Single-residue edits to a nanobody modelled against mini-circle protein

The starting design is a 117-residue nanobody (VHH) that sits against a patch of helices and loops on mini-circle protein from Actinomycetes. The structures are computed, and every statement about binding is a prediction drawn from a modelled interface, with nothing measured.

Target sequence: MTAHDPRRFGPMTAPERETLDHWVDFYRQSLLLKIDGLGPDQLCRRSVPPSTMSPIGLVRHLTEVEAYWLREVLLDEEQPDLYCTVTSREGDFDDVDPATAGADVERYRAELVATRAAQASWTDLDGPVRGLRRGETVNLRWILSHLIEEYARHLGHLDLLREAIDGRTGY

Starting design: QLQLVESGGGLVQAGGSLRLSCTASGSVKHMGWFRQGPGKEREFVAVIKWSSGSTYYVDSVKGRFTISRDNAKNTLYLQMNSLKSEDTAVYYCAASLSYTRVRDLYWGKGTRVTVSS

Structure prediction before any mutation:
Amino acid sequence: MTAHDPRRFGPMTAPERETLDHWVDFYRQSLLLKIDGLGPDQLCRRSVPPSTMSPIGLVRHLTEVEAYWLREVLLDEEQPDLYCTVTSREGDFDDVDPATAGADVERYRAELVATRAAQASWTDLDGPVRGLRRGETVNLRWILSHLIEEYARHLGHLDLLREAIDGRTGY
Amino acid sequence: QLQLVESGGGLVQAGGSLRLSCTASGSVKHMGWFRQGPGKEREFVAVIKWSSGSTYYVDSVKGRFTISRDNAKNTLYLQMNSLKSEDTAVYYCAASLSYTRVRDLYWGKGTRVTVSS
């Protein structure tokens, strides 16, 4: 497998909004790079016991993180059930299946189209967004900062999962 | 903090009916019912998406139980018909403040339903 890394370090001197957008998108690209070349069984492998996390579980999780923050909270949009439901509250990690792992990756890519558009539609970092987080007001600055934190944390988990599967490492 | 107050439990003979109610103190995205029978784990019964009214039921209650809501009263209902002794449980109202990532549920204190044969 040949790794192609389209990521760029920049803009390092840009205003805050551009900087936050860049880091979120850098990590979106990083997720896809870090699962590249894994087959369906490897995508579902819980390779660091006792954790139930797997590479595809993290993709499923971050798909919901994207939809939640950038569509449900930012825009007050009703969302369809994805993976964590009333009947399977940890379904993102628990219900992984090699037969549908490819579809899970494609759902992440499709969700990014929607969440990039939603993100671009909102310019004000400071004012309250349209929806609420657990009944509380939040703004876009907080959302983007939290997305960066969410991604950075889980990509660290993914690095260990990936290394345990096939020895591949990398930023 | 969101509060959920259930009512309507009681003793009923097999084949009978009960209607449970649950009033929420604030806005919700999902509301539903779970139950915990003697010596059993809490299990899902039914859920409704608050805005759309879409519903989903566990198979064992389909056709017998109906979940519904009254937006004006911010109240959830569970109409339980054709009750069986297996339906004996403490019934808990549950709510989520999100459509996605339903990890955090808010719970009522529960209302007891006893079905006698």

Residues are numbered sequentially along each chain, without an antibody numbering scheme. The binder's third complementarity-determining region (CDR3) lies across target helix residues E64, V65, Y68, E72 and E150 and reaches the neighbouring loops. Binder K29 and K49 form salt bridges with target D76 and D81, respectively, while framework residues F34, F44, V47 and Y56 gather around target V86 and T87. Each candidate makes one edit to the incumbent, the best design up to that point.

1. The first candidate changes V to D at position 102, in CDR3, where the valine rests against target T85 and V86. One would expect this variant to bind the target far more weakly than the incumbent does. It cannot be placed on the target with confidence, so the contacts of the aspartate are unknown. A likely cause is the cost of stripping water from a carboxylate beside the nonpolar side chain of target V86. The valine stays.

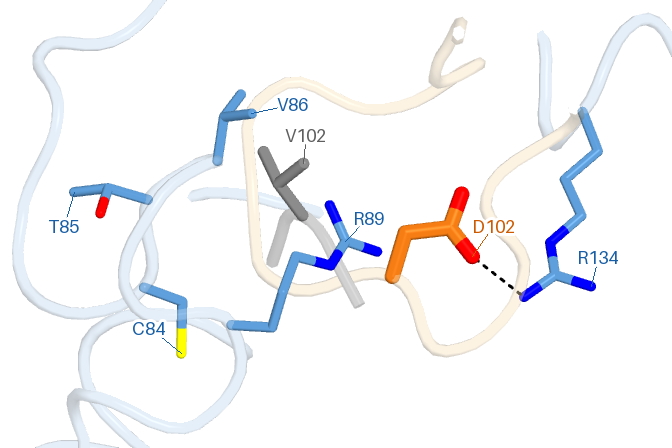
V to D at binder position 102, with the old side chain in gray, the new one in orange, and target residues including T85, V86 and R89 in blue. Dashes in these pictures mark polar contacts in a single prediction; the text counts only contacts that most of the models share.

2. The edit is R to E at position 101. This CDR3 arginine lies against target E64, V65 and Y68 and forms a salt bridge with E150. The charge reversal is expected to leave affinity for the target essentially intact. The glutamate keeps the contact with target Y68. Nearby, binder S98 gains a hydrogen bond to target E72, binder V102 trades target V86 for C84 and R89, and binder D104 loses its salt bridge with target R134. These gains and losses may roughly cancel, and the edit is not carried forward.

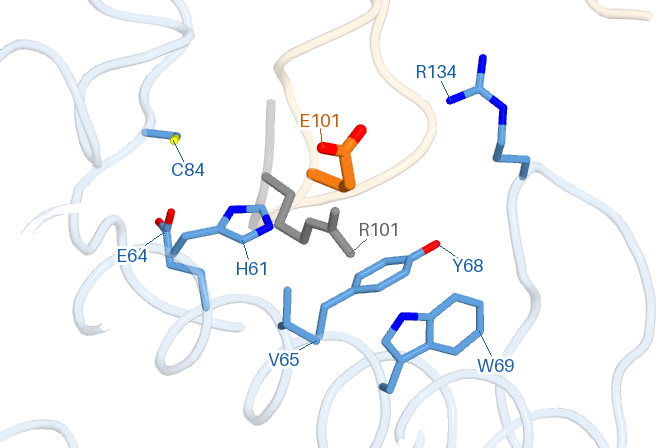
R to E at binder position 101, near target E64, V65 and Y68.

3. This candidate changes Y to N at position 99, where the CDR3 tyrosine lies against target E72 and E78 and hydrogen-bonds to E72 through its backbone. With asparagine in place, predicted binding is far weaker than for the incumbent. No reliable bound arrangement emerges. Asparagine could in principle make the same backbone bond, so the loss of the broad aromatic surface is the more plausible cause. The tyrosine is kept.

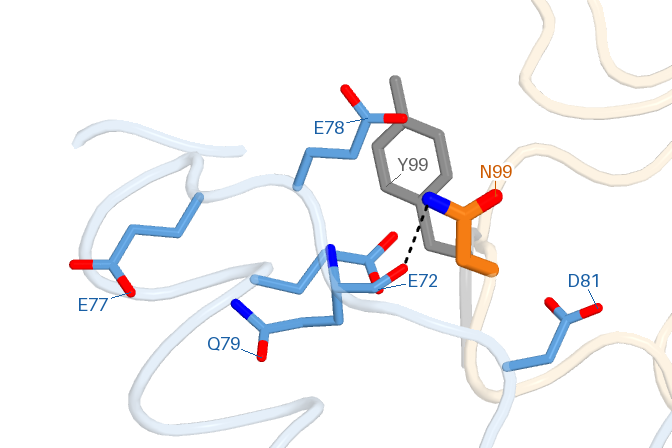
Y to N at binder position 99, with target E72, E78 and Q79.

4. The edit is Y to F at position 56, a framework site just after CDR2 that contacts target T87. With phenylalanine, the modelled complex seems more loosely bound. The ring still meets target T87, but binder F34 loses its contact with target V86. Removing the hydroxyl may shift how the framework settles on this loop, although no hydrogen bond from that group to the target is evident. The incumbent stands.

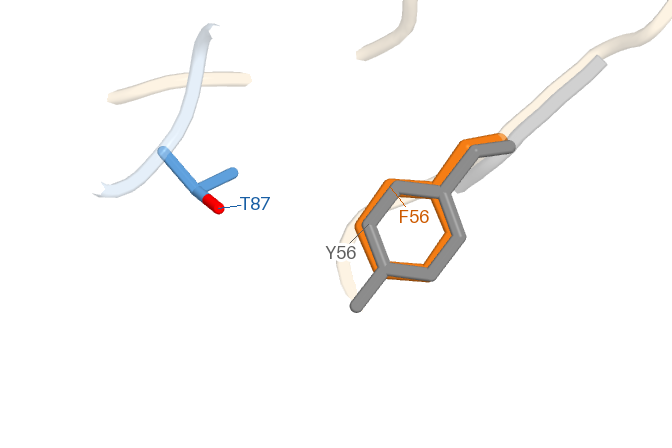
Y to F at binder position 56, beside target T87.

5. This candidate changes Y to R at position 106, at the end of CDR3, where the tyrosine only grazes target R134. Should the binder carry this edit, its predicted affinity will hold about steady. The new arginine brings a positive charge close to that of target R134. Any repulsion appears to cost little, perhaps because both side chains are flexible and can turn toward water. The edit is not adopted.

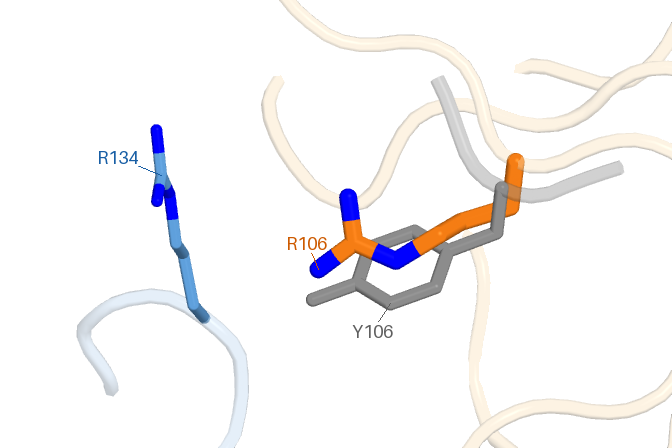
Y to R at binder position 106, beside target R134.

6. The edit is Y to R at position 99, replacing the ring that lies on target E72 and E78. The variant is predicted to lose a great deal of affinity relative to the incumbent, and its position on the target is uncertain. A positive charge might seem suited to these glutamates, but it apparently cannot stand in for the packing of a flat, rigid ring. The tyrosine remains.

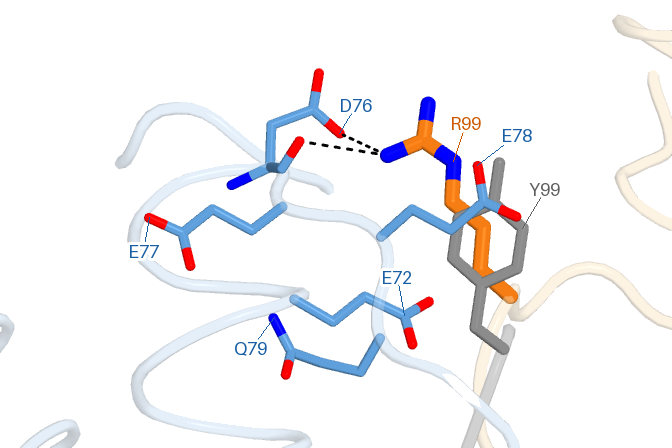
Y to R at binder position 99, with target E72, D76, E77 and E78.

7. This candidate changes R to Q at position 101, where the arginine pairs with target E150 and touches E64, V65 and Y68. One would expect the variant to bind about as tightly as the incumbent. Glutamine retains the contact with target Y68. Binder S98 gains a hydrogen bond to target E72, and binder V102 and R103 reach target C84 and E90, respectively, while binder K49 loses its salt bridge with target D81. As with glutamate, adjustments nearby seem to offset the missing arginine. The incumbent is unchanged.

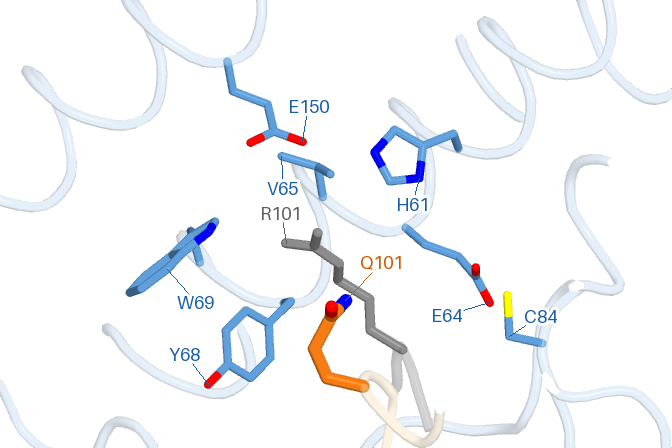
R to Q at binder position 101, near target E64, Y68 and E150.

8. The edit is K to Y at position 49, the CDR2 lysine that forms a salt bridge with target D81. Tyrosine here is expected to lower affinity for the target sharply. The model gives no dependable placement from which to read new contacts. The edit removes a positive charge facing an acidic loop and adds a bulky ring, and either could be responsible. The lysine stays.

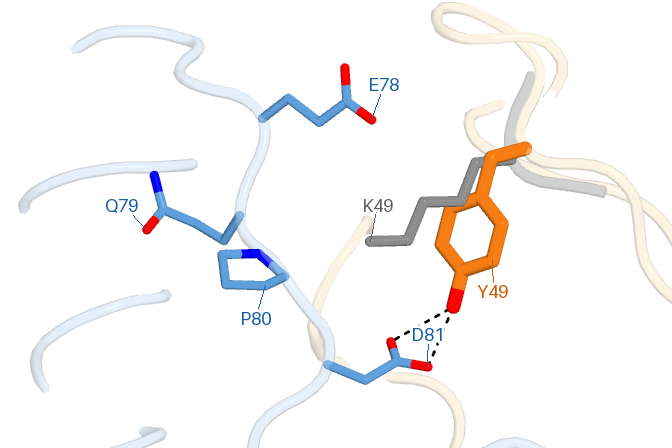
K to Y at binder position 49, with target E78, Q79, P80 and D81.

9. This candidate changes Y to K at position 99, the tyrosine that contacts target E72 and E78. With lysine in place, computed binding is weaker than for the incumbent. The drop is less severe than with asparagine or arginine, though the bound geometry is again unresolved. Together these substitutions suggest that neither a small polar group nor a long cationic chain reproduces the fit of the ring, which is retained.

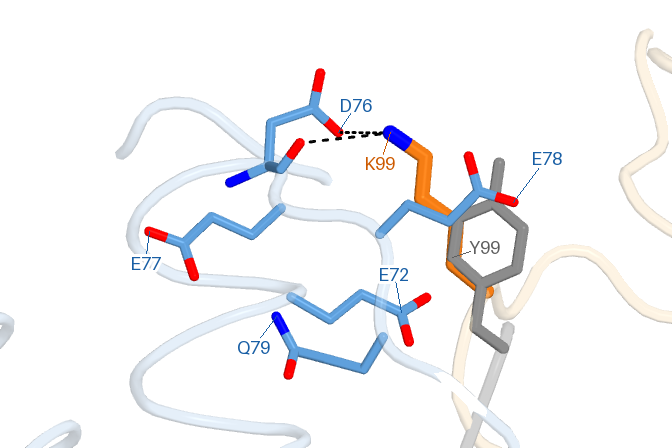
Y to K at binder position 99, near target E72, E77 and E78.

10. The edit is R to K at position 101, which keeps the positive charge of the side chain that spans target E64, V65 and Y68 and pairs with E150. With lysine, the modelled complex seems far more loosely bound, and no trustworthy placement is obtained. The contacts do not explain this result. Because glutamate and glutamine are both tolerated, a simple need for arginine cannot be the reason. The incumbent is kept.

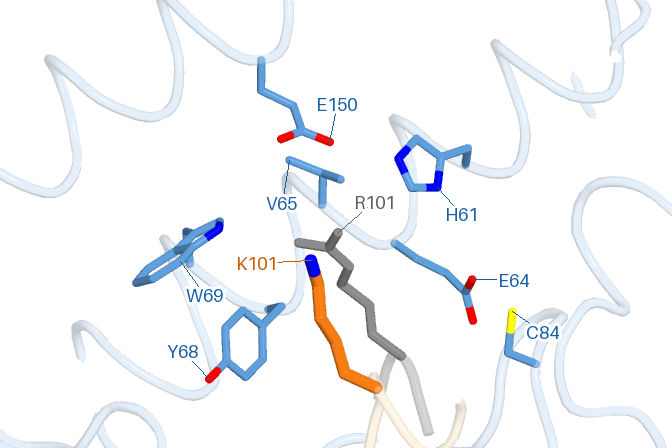
R to K at binder position 101, with target E64, V65, Y68 and E150.

11. This candidate changes R to S at position 103, where the CDR3 arginine forms a salt bridge with target D92. Should the binder carry serine here, its affinity is predicted to rise. The serine only brushes target R89 and R134. Elsewhere, target E78 gains a contact with binder K49 and a hydrogen bond from the backbone of binder S52, while binder F44 and Y56 lose their respective contacts with target V86 and T87. Removing a large cation from the vicinity of target arginines may let the binder settle more favourably. This candidate becomes the incumbent.

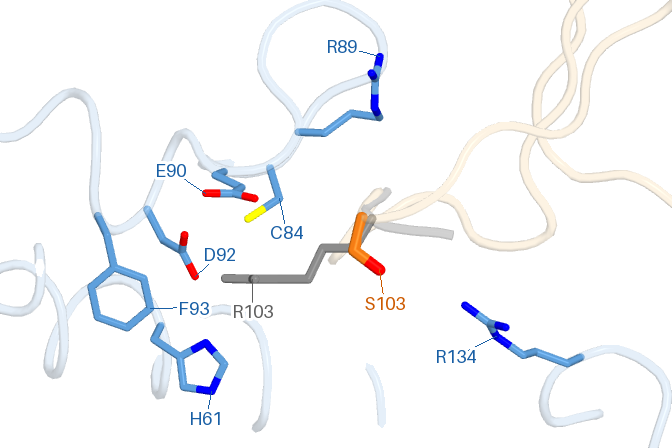
R to S at binder position 103, among target R89, E90, D92 and R134.

12. The edit is V to Y at position 102. In the incumbent, this valine shares a main-chain hydrogen bond with target C84 and nestles against T85, V86 and R89. The tyrosine variant is predicted to lose affinity. It makes hydrogen bonds to target D81 and, through its backbone, to R89, but the main-chain bond to C84 is gone. Target V86 exchanges binder H30 and V47 for F44 and Y56, and binder S51 loses its hydrogen bond to target E78. The larger ring probably disturbs the close approach of the backbones, and the edit is dropped.

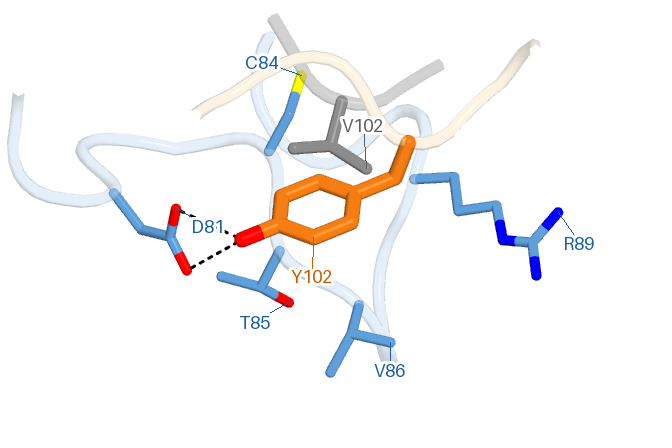
V to Y at binder position 102, with target D81, C84, V86 and R89.

13. This candidate changes T to V at position 100, in CDR3. The threonine hydrogen-bonds to target E72 through both side chain and backbone, and touches Q79 and L82. One would expect this variant to bind more tightly than the incumbent. Valine keeps the backbone bond and the existing packing while also meeting target A67 and Y68. The backbone of binder R101 gains a hydrogen bond to target E64, and binder S51 now touches target E78 without a hydrogen bond. A methyl in place of the hydroxyl seems to suit this partly nonpolar pocket. The edit is carried forward alongside S103.

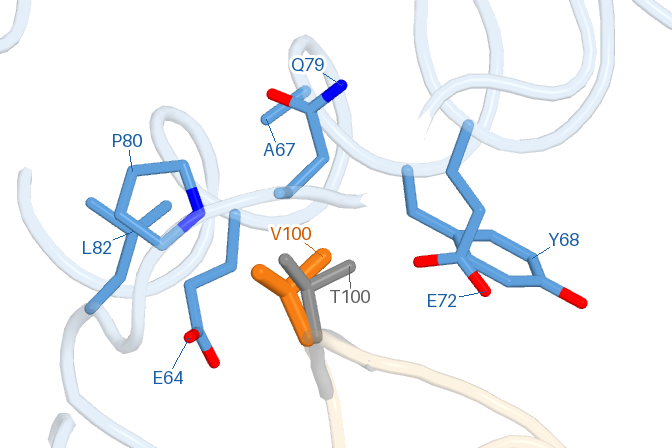
T to V at binder position 100, among target A67, Y68, E72, Q79 and L82.

14. The edit is V to S at position 100, where the valine now sits among target A67, Y68, Q79 and L82. Serine is expected to lower affinity greatly, and the binder can no longer be positioned with confidence. Serine restores a hydroxyl but lacks the branch shared by threonine and valine, which suggests that filling the pocket matters more than offering a side-chain hydrogen bond. The valine stays.

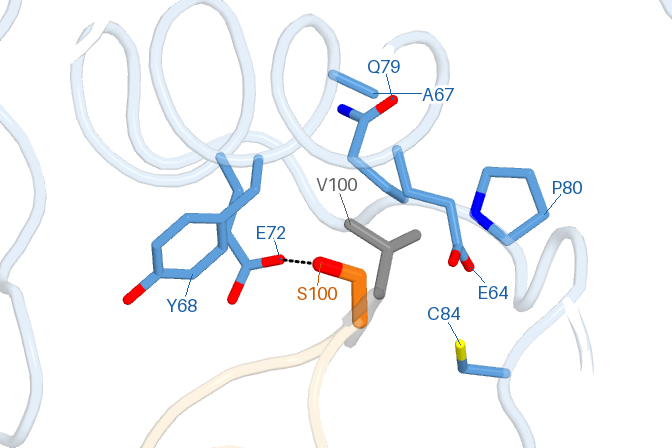
V to S at binder position 100, near target A67, Y68, E72 and Q79.

15. This candidate changes H to Q at position 30, in CDR1, where the histidine leans on target V86. With glutamine in place, predicted binding is stronger than for the incumbent. The glutamine makes only glancing contact with target D81 and V86, and binder Y99 gains a contact with target Q79. These small differences do not clearly explain the gain, though a flexible side chain may give neighbouring residues room to settle. The candidate becomes the incumbent, carrying Q30, V100 and S103.

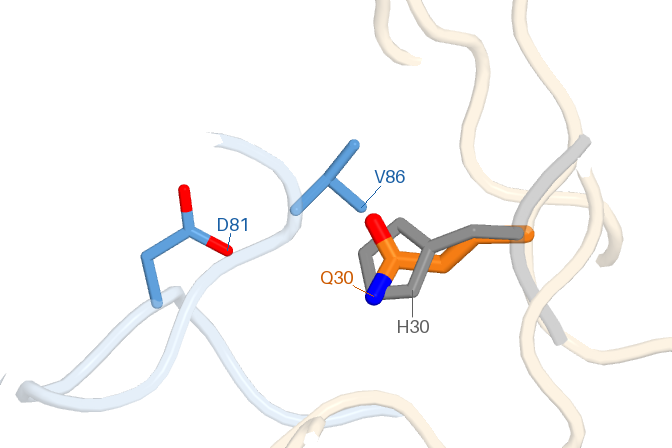
H to Q at binder position 30, with target D81 and V86.

16. The edit is V to Y at position 102, now in a binder that includes Q30 and V100. The valine pairs its backbone with that of target C84 and contacts C84, T85, V86 and R89. With tyrosine, the computed complex seems far more loosely bound. A hydrogen bond to target D81 again appears as the backbone pairing is lost. In addition, binder V100 parts from target A67, and binder R101 loses its backbone bond to target E64 and its salt bridge with E150. The ring appears to displace the adjoining stretch of CDR3, and the valine is retained.

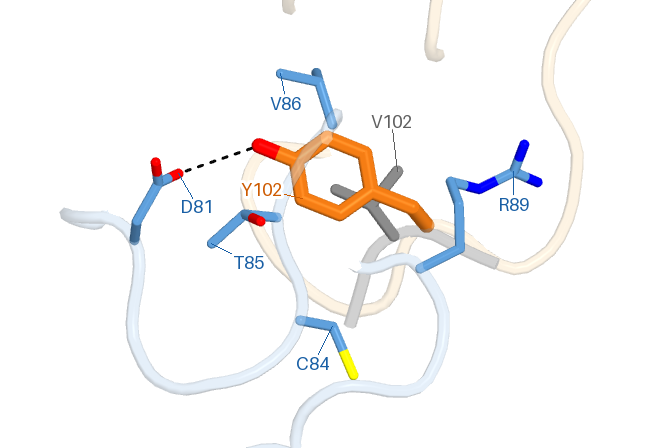
V to Y at binder position 102, beside target D81, C84, T85 and V86.

17. This candidate changes K to H at position 49. The lysine runs along target E78, hydrogen-bonds to the backbone of Q79 and forms a salt bridge with D81. Should the binder carry histidine here, its predicted affinity will fall. Histidine makes only a hydrogen bond to target D81, although binder S51 regains its bond to target E78. Like tyrosine, the mostly neutral histidine probably lacks the flexible, charged tip that suits this acidic loop. The incumbent stands.

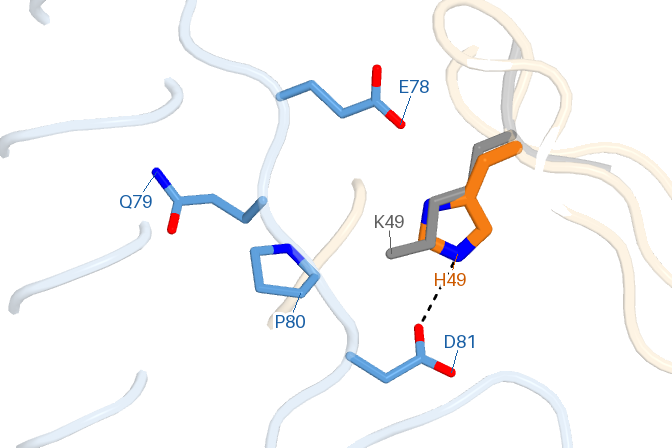
K to H at binder position 49, near target E78, Q79 and D81.

The best design overall is candidate 15, which combines H to Q at position 30, T to V at position 100 and R to S at position 103. It is predicted to bind far more tightly than the starting design, and its interface is modelled with confidence.

Final design: QLQLVESGGGLVQAGGSLRLSCTASGSVKQMGWFRQGPGKEREFVAVIKWSSGSTYYVDSVKGRFTISRDNAKNTLYLQMNSLKSEDTAVYYCAASLSYVRVSDLYWGKGTRVTVSS

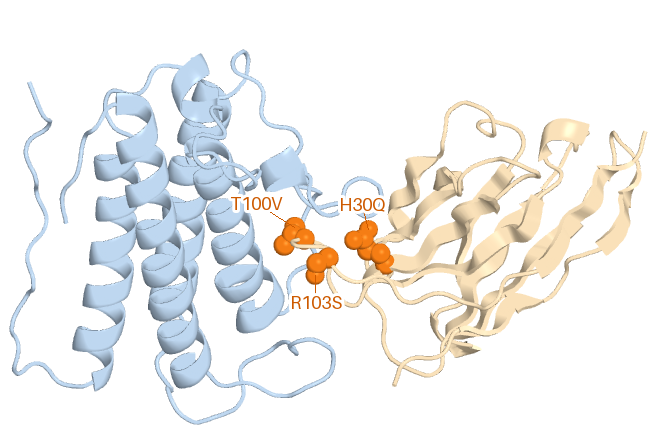
The whole final complex, with the target in pale blue, the binder in pale orange, and the side chains that differ from the start as orange spheres.

Against this target, the predictions favour an interface centred on binder positions 99 to 102, whose backbone hydrogen-bonds to target E72, E64 and C84. Among the residues tried, position 99 prefers the aromatic tyrosine to asparagine, arginine or lysine, despite its acidic surroundings. Position 100 prefers a branched, nonpolar valine against target A67, Y68 and L82. Position 102 also prefers valine, compact enough to lie against target T85 and V86 while the backbones stay paired. Outside CDR3, the predictions favour lysine at 49 facing target D81, tyrosine over phenylalanine at 56, and glutamine over histidine at 30.

Salt bridges differ in their predicted worth. Both replacements of binder K49 are unfavourable, whereas position 101 accepts glutamate or glutamine, though not lysine, and position 103 does better with a small, neutral serine than with a salt-bridging arginine. The predictions argue most strongly against losing the ring at 99, shrinking 100 to serine, putting lysine at 101 or tyrosine at 49, and placing a carboxylate or a bulky ring at 102, even when that ring offers a new hydrogen bond.